Researcher: The site on this Sphingomonadaceae thermonuclease family protein mixes charged side chains, exposed backbone and hydrophobic patches. How can an antibody Fv cover it while compensating polar groups for the water they lose?

Target: MSSCHAIDGDTLRCGEERIRLVGIDAPELPGHCRPGRMCAPGDPYAATSGLSDMVRSTMPIQRYGVDKYGRTIAALEGTQGDLSCAQLRDGNAIYKPQWDDRLHVARTCPGAMKV

Starting design: VH: QVQLQQSGAELVKPGASVKLSCKASGYTDDYRYVYWVKQRPGQGLEWIGEINTDYGDTNFNEKFKSKATLTVDKSSSTAYMQLSSLTSEDSAVYYCTRGSVLDYWGQGTLVTVSA VL: DIQMTQSPASLSVSVGETVTITCRASENVSLVSAWYQQKQGKSPQLLVYAASYLADGVPSRFSGSGSGTQYSLKINSLQSEDFGSYYCQHLDIHSITFGGGTKLEIK

Modelled complex:
């Protein structure tokens, strides 16, 4: 996967494709937490910057599907390994088991989920 | 919430095929995989395989690779499992389940293979 | 391939007692484990996922623990509705494996 940049703490744009990182929820930028949703706590700007710092020019990708907003649900491997796992380890996201397709995050970094 | 409604009980002869259905209702956006599980009377649970409802790719327990065929019809939110070349060993209850942690289960379909 | 050995296979206990069911994987890998309850004639229901997280609506008398090769489900102060069969489950890279089951019966 090439030409990626972070949009927020759990979303990237890679060329024409928007990638939503599997199994995690990052803090939303101001005004982006929908009413009635339990949004992740934390600093959305720190989460976005943290993700951006780990992006490589070419990243291995595993795609799981497409959500109703047209984003590809996927795992990407950056400079610190799996990006979902790295965001969890850095405190930039919380684990969402309902969004963890094939338990990718749980298998890859069980320690980061604070078992 | 997601609810899974499975097709009714089947009484079939050895050597025949049967096609089981699993229809989802409610919210399914986060439940991209359908898993199938076998349970013989008085015995434990055995994973058969799974299908991605967005991409249609499958993964099987090697034991069932030549026995089961998985398909999905996204327009009706229905997954199917076809069992071929039936023998008495195929007599069981078959469950479909969805969710990354197999959190939603259908009611099961009893298949009885009898001469 | 990873195999799960679940013990005990059956257990006869009274209401109010505390029980522990164990599941041992054949390899020391960081695998996700879950626990399911199945009452007779019913579908399995998720109790615990990712070793220690309770599913929604599961009473706090249930708890899961473990890592590596050994995982446990503990039921404190058993209630009459807790009798049934229990299964551990784990996910490896290419497969889902269930333990052989534990039948929990009233003494």
């Amino acid at each position: 996967m090439s030409s990626c940049h972070a949009i927020d703490g759990d979303t990237l744009r890679c060329g024409e494709e928007r990638i939503r990182l599997v199994g995690i929820d990052a803090p939303e930028l101001p005004g982006h937490c929908r009413p009635g949703r339990m949004c992740a706590p934390g600093d959305p700007y720190a989460a976005t910057s943290g993700l951006s710092d780990m992006v490589r020019s070419t990243m291995p990708i595993q795609r799981y599907g497409v959500d109703k907003y047209g984003r590809t649900i996927a795992a990407l491997e950056g400079t610190q390994g799996d990006l979902s796992c790295a965001q969890l380890r850095d405190g930039n996201a919380i684990y969402k088991p309902q969004w963890d397709d094939r338990l990718h995050v749980a298998r890859t970094c069980p320690g980061a989920m604070k078992v | 919430q997601v609810q899974l409604q499975q097709s009714g009980a089947e009484l079939v002869k050895p050597g025949a095929s049967v096609k089981l259905s699993c229809k989802a209702s409610g919210y399914t956006d986060d439940y991209r995989y359908v898993y199938w599980v076998k349970q013989r009377p008085g015995q434990g649970l055995e994973w058969i395989g799974e299908i991605n409802t967005d991409y249609g790719d499958t993964n099987f327990n090697e034991k069932f690779k030549s026995k089961a065929t998985l398909t999905v019809d996204k327009s009706s939110s229905t997954a199917y499992m076809q069992l071929s070349s039936l023998t008495s060993e195929d007599s069981a209850v078959y469950y479909c389940t969805r969710g990354s942690v197999l959190d939603y289960w259908g009611q099961g379909t009893l298949v009885t293979v009898s001469a | 391939d990873i195999q799960m050995t679940q013990s005990p296979a059956s257990l006869s206990v009274s209401v109010g007692e505390t029980v522990t069911i164990t599941c041992r994987a054949s390899e020391n890998v960081s695998l996700v484990s879950a626990w399911y309850q199945q009452k007779q004639g019913k579908s399995p229901q998720l109790l615990v996922y990712a070793a220690s997280y309770l599913a929604d609506g599961v009473p706090s008398r249930f708890s899961g623990s473990g890592s590596g090769t050994q995982y446990s489900l503990k039921i404190n102060s058993l209630q009459s509705e807790d009798f049934g069969s229990y299964y551990c489950q784990h996910l490896d890279i290419h497969s889902i494996t269930f333990g052989g089951g534990t039948k929990l019966e009233i003494k």

Modeller: All structures and outcomes here come from computation, not experiment. HC and LC mark the antibody's heavy and light chains, each numbered sequentially; other residues are the target's. Each candidate modifies the baseline, the best design so far.

Researcher: HC N52 hydrogen-bonds to the target's Y64 backbone. What is the net effect of HC N52Q?

Modeller: A predicted loss in binding. No reliable pose emerges, but the longer amide may overshoot its partner.

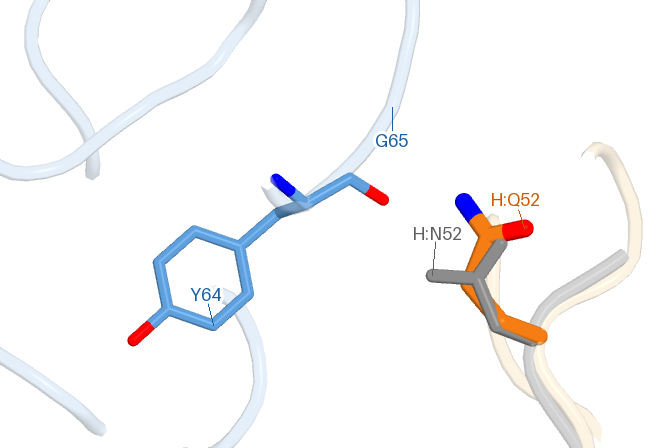
HC N52Q overlaid on the baseline pose near target Y64 and G65, with the old side chain gray, the new orange and target residues blue. These views use one predicted model apiece and draw its polar contacts as dashes; the discussion ignores those that don't recur across predictions.

Researcher: LC L91 rests against L103. Would LC L91D bind any differently?

Modeller: Yes, more strongly in the prediction, so it becomes the baseline. The aspartate forms salt bridges with R102 and R107, and its backbone hydrogen-bonds to R107. Pairing with these arginines probably outweighs the leucine's packing.

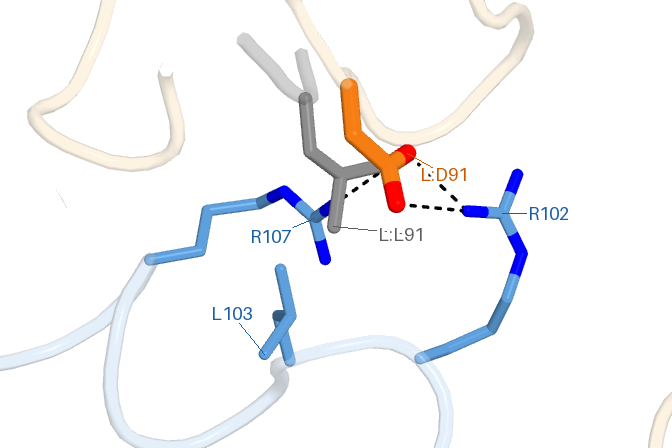
LC L91D with target R102, L103 and R107.

Researcher: LC S30 lies against R107. Is LC S30E a stronger or weaker binder?

Modeller: Neither: it is predicted about on par, and the baseline stays. Glutamate only grazes R107, so a nearby opposite charge seems insufficient.

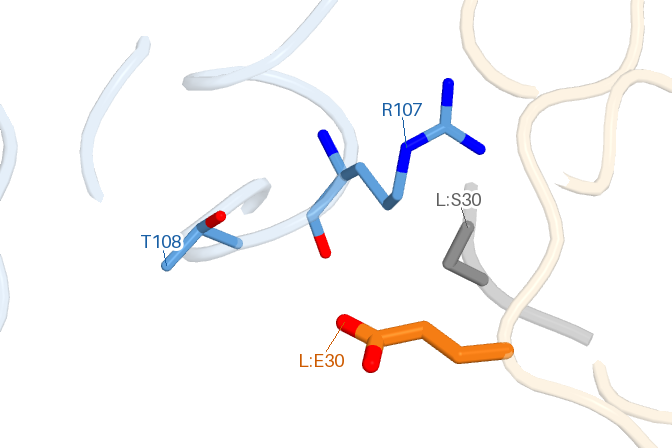
LC S30E with target R107 and T108.

Researcher: LC Y53 touches M113 and K114, while LC I96 has no consistent contact. Is binding preserved in LC Y53Q/I96W?

Modeller: No, predicted binding falls sharply, and the pose is uncertain. Lost aromatic packing or crowding by tryptophan could be responsible.

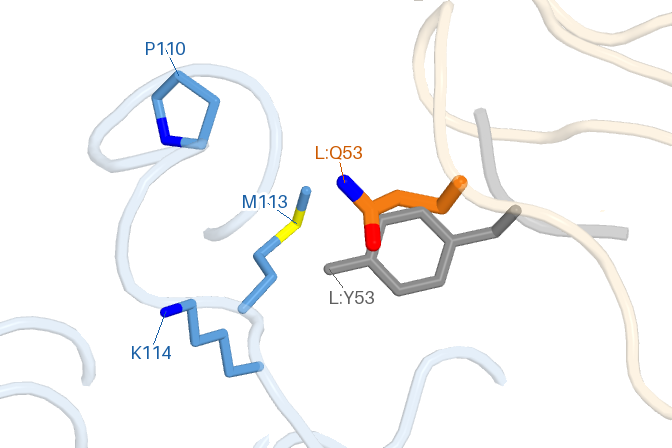
LC Y53Q with target P110, M113 and K114.

Researcher: HC V101 sits against L103. What does HC V101D do overall?

Modeller: It brings a large predicted loss, with no dependable pose. Burying a carboxylate against leucine is probably costly.

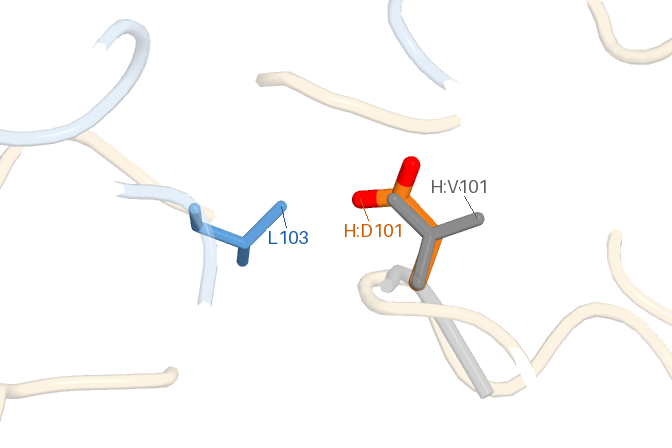
HC V101D with target L103.

Researcher: HC D54 touches G65 and hydrogen-bonds to the V66 backbone; LC I93 skims R102 and R107. Would HC D54S/LC I93E change binding?

Modeller: Yes, modelled binding strengthens, and both substitutions carry forward. Serine keeps the old contacts. Glutamate hydrogen-bonds to Y64, lies against Y64 and R102, and takes over the R107 salt bridge from LC D91. HC Y35 also gains a hydrogen bond to R102. This polar network may explain the gain, though neither substitution is isolated.

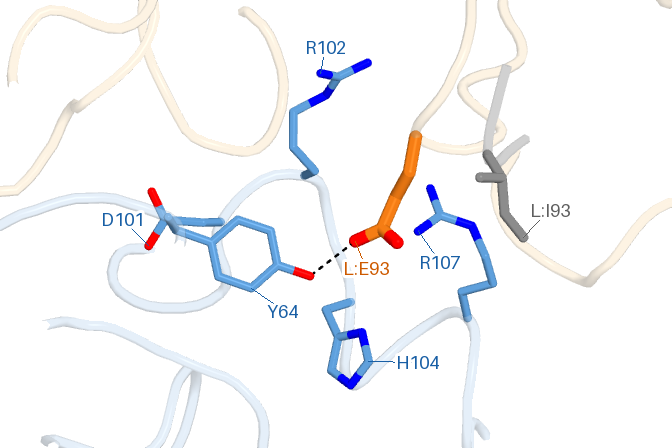
LC I93E with target Y64, R102 and R107.

Researcher: HC Y55 covers R63, G65 and V66, and LC E93 holds Y64, R102 and R107. Is HC Y55F/LC E93I stronger or weaker?

Modeller: Weaker, by prediction. Phenylalanine keeps the packing and adds Y64, but isoleucine offers only a backbone hydrogen bond to R102, and HC Y35 loses R102. Dismantling the polar network plausibly contributes.

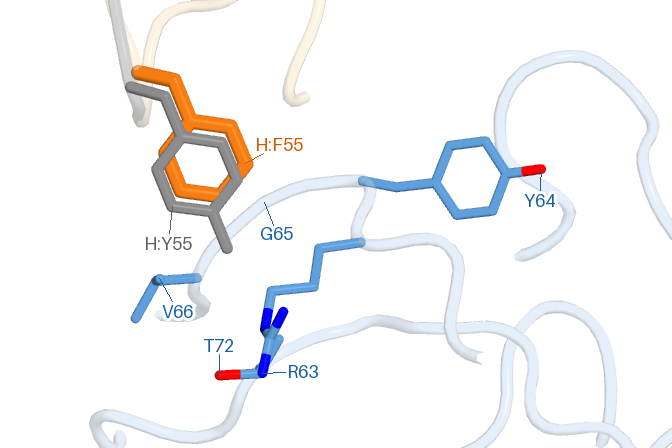
HC Y55F with target R63 through V66.

Researcher: HC Y35 hydrogen-bonds to R102, and LC S30 touches R107. Does binding hold up in HC Y35W/LC S30F?

Modeller: No, computed binding is reduced. Phenylalanine still meets R107, but tryptophan finds no lasting contact, HC D30 loses W99, and HC S100 loses its bond to P97. The added bulk may shift the fit.

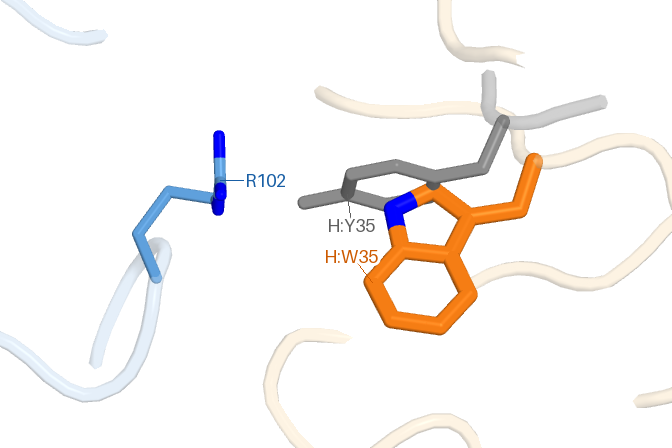
HC Y35W with target R102.

Researcher: HC Y27 brushes K68, while HC Y33 leans on Y64 and R102. What is the net effect of HC Y27W/Y33V?

Modeller: A predicted loss. Neither new residue engages the target steadily, and HC D30 loses W99. Valine is probably too short to replace the ring.

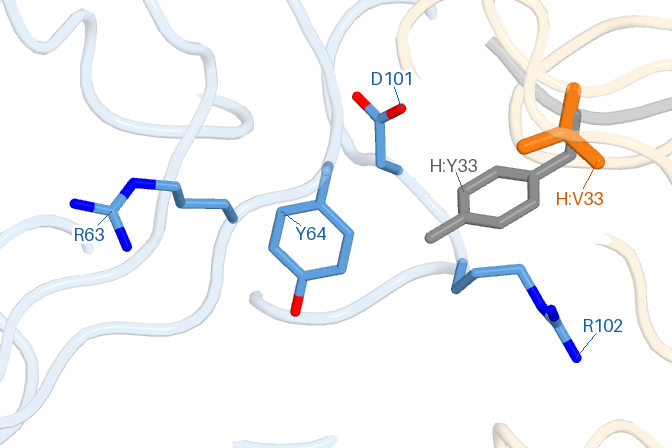
HC Y33V with target Y64 and R102.

Researcher: HC D29 salt-bridges K68; HC R32 salt-bridges D101 and touches G65 and I73. Would HC D29F/R32Y bind differently?

Modeller: Yes, far more weakly in the prediction, with no trustworthy pose. Neutral rings cannot replace those charge pairs, which is a likely cause.

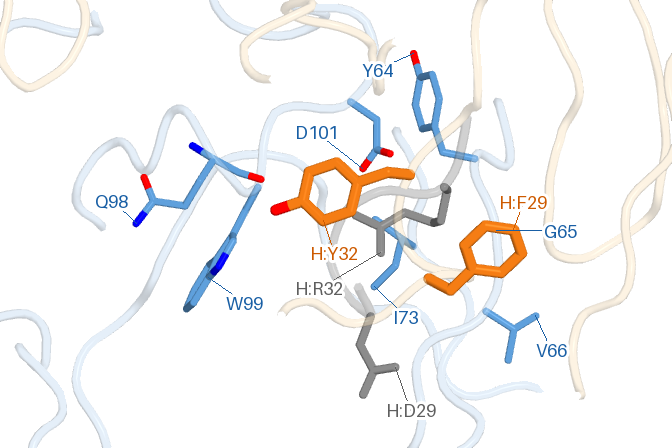
HC D29F/R32Y overlaid on the baseline pose near target G65, I73 and D101.

Researcher: With HC D29 pairing with K68 and HC Y55 covering R63, G65 and V66, is HC D29F/Y55F stronger or weaker?

Modeller: It is predicted weaker. HC F55 still covers that strand, but HC F29 has no stable partner, and the hydrogen bonds from HC D30 to W99 and HC Y35 to R102 disappear. Those polar losses may explain it.

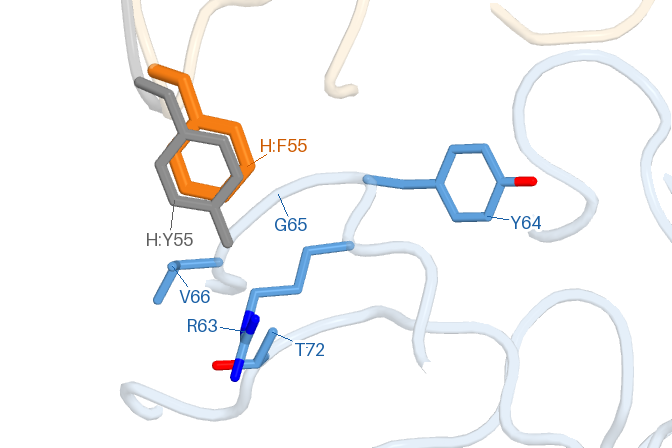
HC Y55F with target R63 through V66 and T72.

Researcher: HC Y55 lies along that strand, and LC Y53 touches M113. Is binding preserved in HC Y55H/LC Y53F?

Modeller: No, it is expected to drop greatly. Phenylalanine retains M113, but histidine only brushes Y64, and HC Y35 loses its R102 hydrogen bond. Uncovering the strand is a plausible cause.

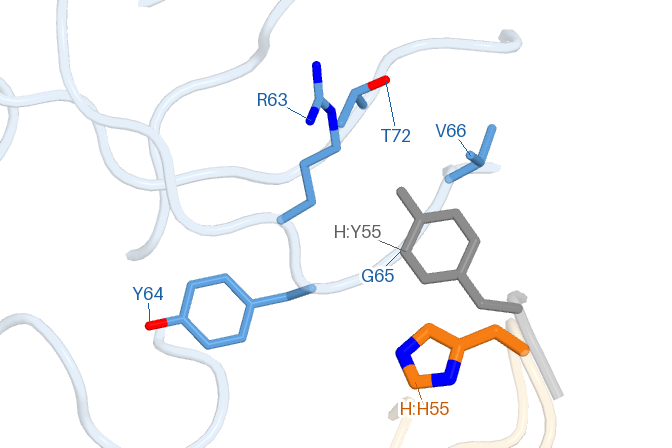
HC Y55H with target R63 through V66.

Researcher: LC S30 touches R107, while LC E93 salt-bridges it and hydrogen-bonds to Y64. What is the net result of LC S30W/E93Y?

Modeller: A large computed loss. Tryptophan hardly reaches R107, and tyrosine merely rests against it. LC D91 regains its R107 salt bridge, apparently too little to replace the glutamate's network.

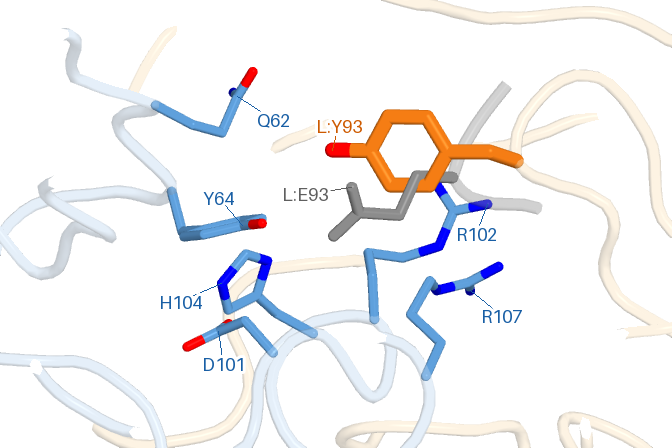
LC E93Y with target Y64, R102 and R107.

Researcher: Given the HC Y55 contacts with R63, G65 and V66, would HC Y55A alone alter binding?

Modeller: Yes, predicted binding is far weaker, and the pose is unresolved. Since phenylalanine keeps these contacts and histidine does not, the strand seems to favor a broad, largely nonpolar ring. Glycine leaves room for one to approach the backbone.

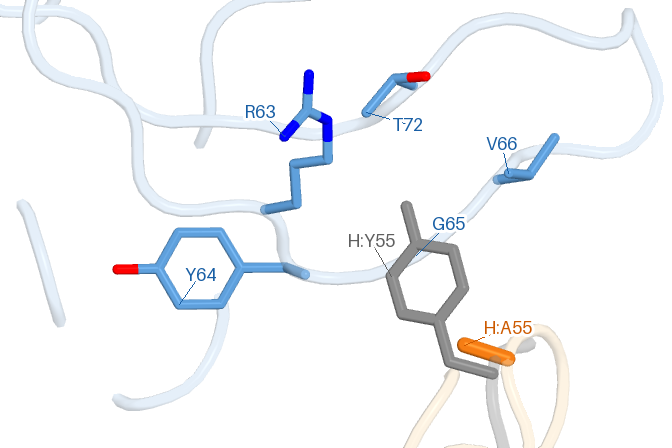
HC Y55A with target R63 through V66.

Researcher: HC D29 salt-bridges K68, and HC S100 hydrogen-bonds to the P97 backbone. Is HC D29E/S100Q stronger or weaker?

Modeller: Stronger, as modelled, and both substitutions join the baseline. Glutamate touches K68 without the salt bridge. Glutamine hydrogen-bonds to the Q98 and D101 backbones and rests against Q98 and D100. Its longer reach and ability to donate and accept hydrogen bonds may suit this loop, though the gain belongs to the pair.

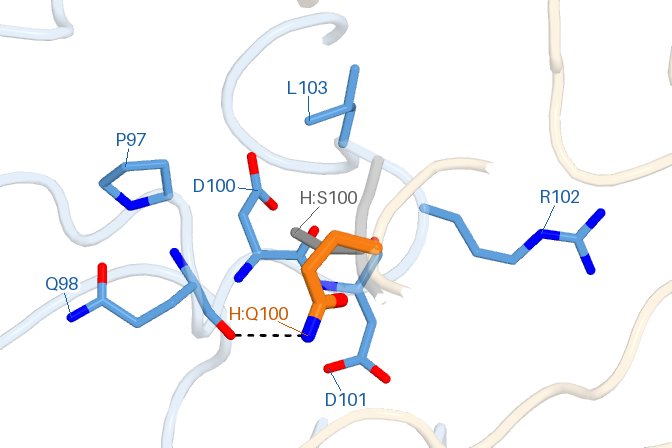
HC S100Q with target P97, Q98, D100 and D101.

Researcher: HC Y33 meets Y64 and R102, and HC Q100 holds that loop. Does binding hold up in HC Y33F/Q100R?

Modeller: No, predicted binding is much reduced. Phenylalanine keeps the ring's contacts. Arginine hydrogen-bonds to the P97 backbone, bonds backbone to backbone with R102, and touches D100, D101 and L103. These contacts do not explain the drop, though positive charge near R102 might.

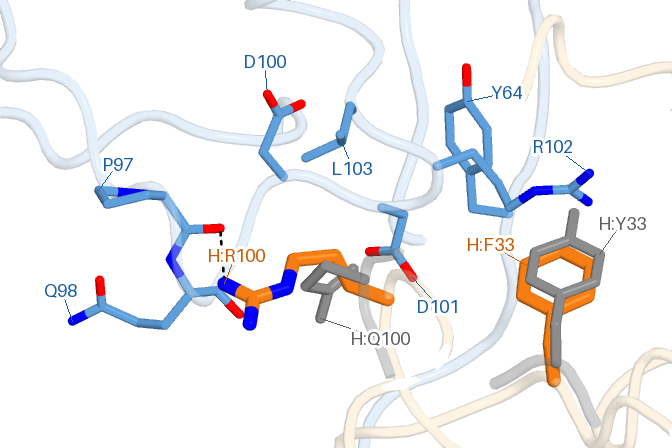
HC Y33F/Q100R with target Y64, P97, D101 and R102.

Researcher: Which design is best overall?

Modeller: The one carrying HC D29E/D54S/S100Q and LC L91D/I93E. It is predicted to bind far better than the start, with a confidently modelled interface.

Final design: VH: QVQLQQSGAELVKPGASVKLSCKASGYTEDYRYVYWVKQRPGQGLEWIGEINTSYGDTNFNEKFKSKATLTVDKSSSTAYMQLSSLTSEDSAVYYCTRGQVLDYWGQGTLVTVSA VL: DIQMTQSPASLSVSVGETVTITCRASENVSLVSAWYQQKQGKSPQLLVYAASYLADGVPSRFSGSGSGTQYSLKINSLQSEDFGSYYCQHDDEHSITFGGGTKLEIK

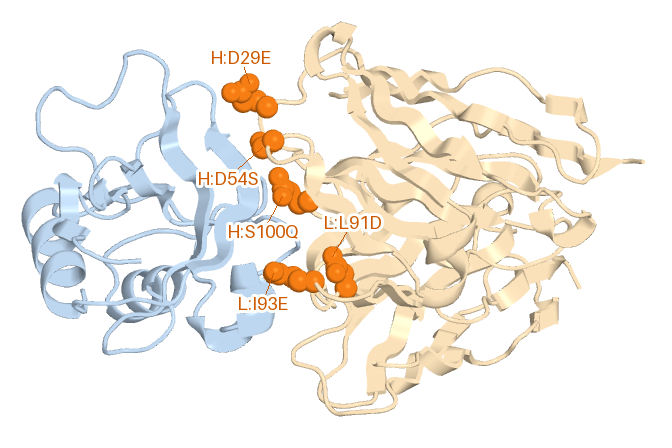
The final complex, with the target pale blue, the binder pale orange and side chains differing from the start as orange spheres.

Researcher: What does this target want from a binder?

Modeller: The predictions favor carboxylates at LC 91 and LC 93, joining HC E50 around target R102 and R107, with HC Y33 and HC Y35 alongside. Along the target's R63 to V66 strand, they favor tyrosine at HC 55 and short hydrogen-bonding side chains at HC 52 and HC 54. The target's Q98 to L103 loop appears to suit a neutral amide at HC 100, a small hydrophobe at HC 101, and HC R32 opposite D101.

They disfavor shrinking HC 55, lengthening HC 52 or putting an acid against L103. Paired substitutions also argue, less directly, against arginine at HC 100 and against trading salt bridges for aromatic bulk.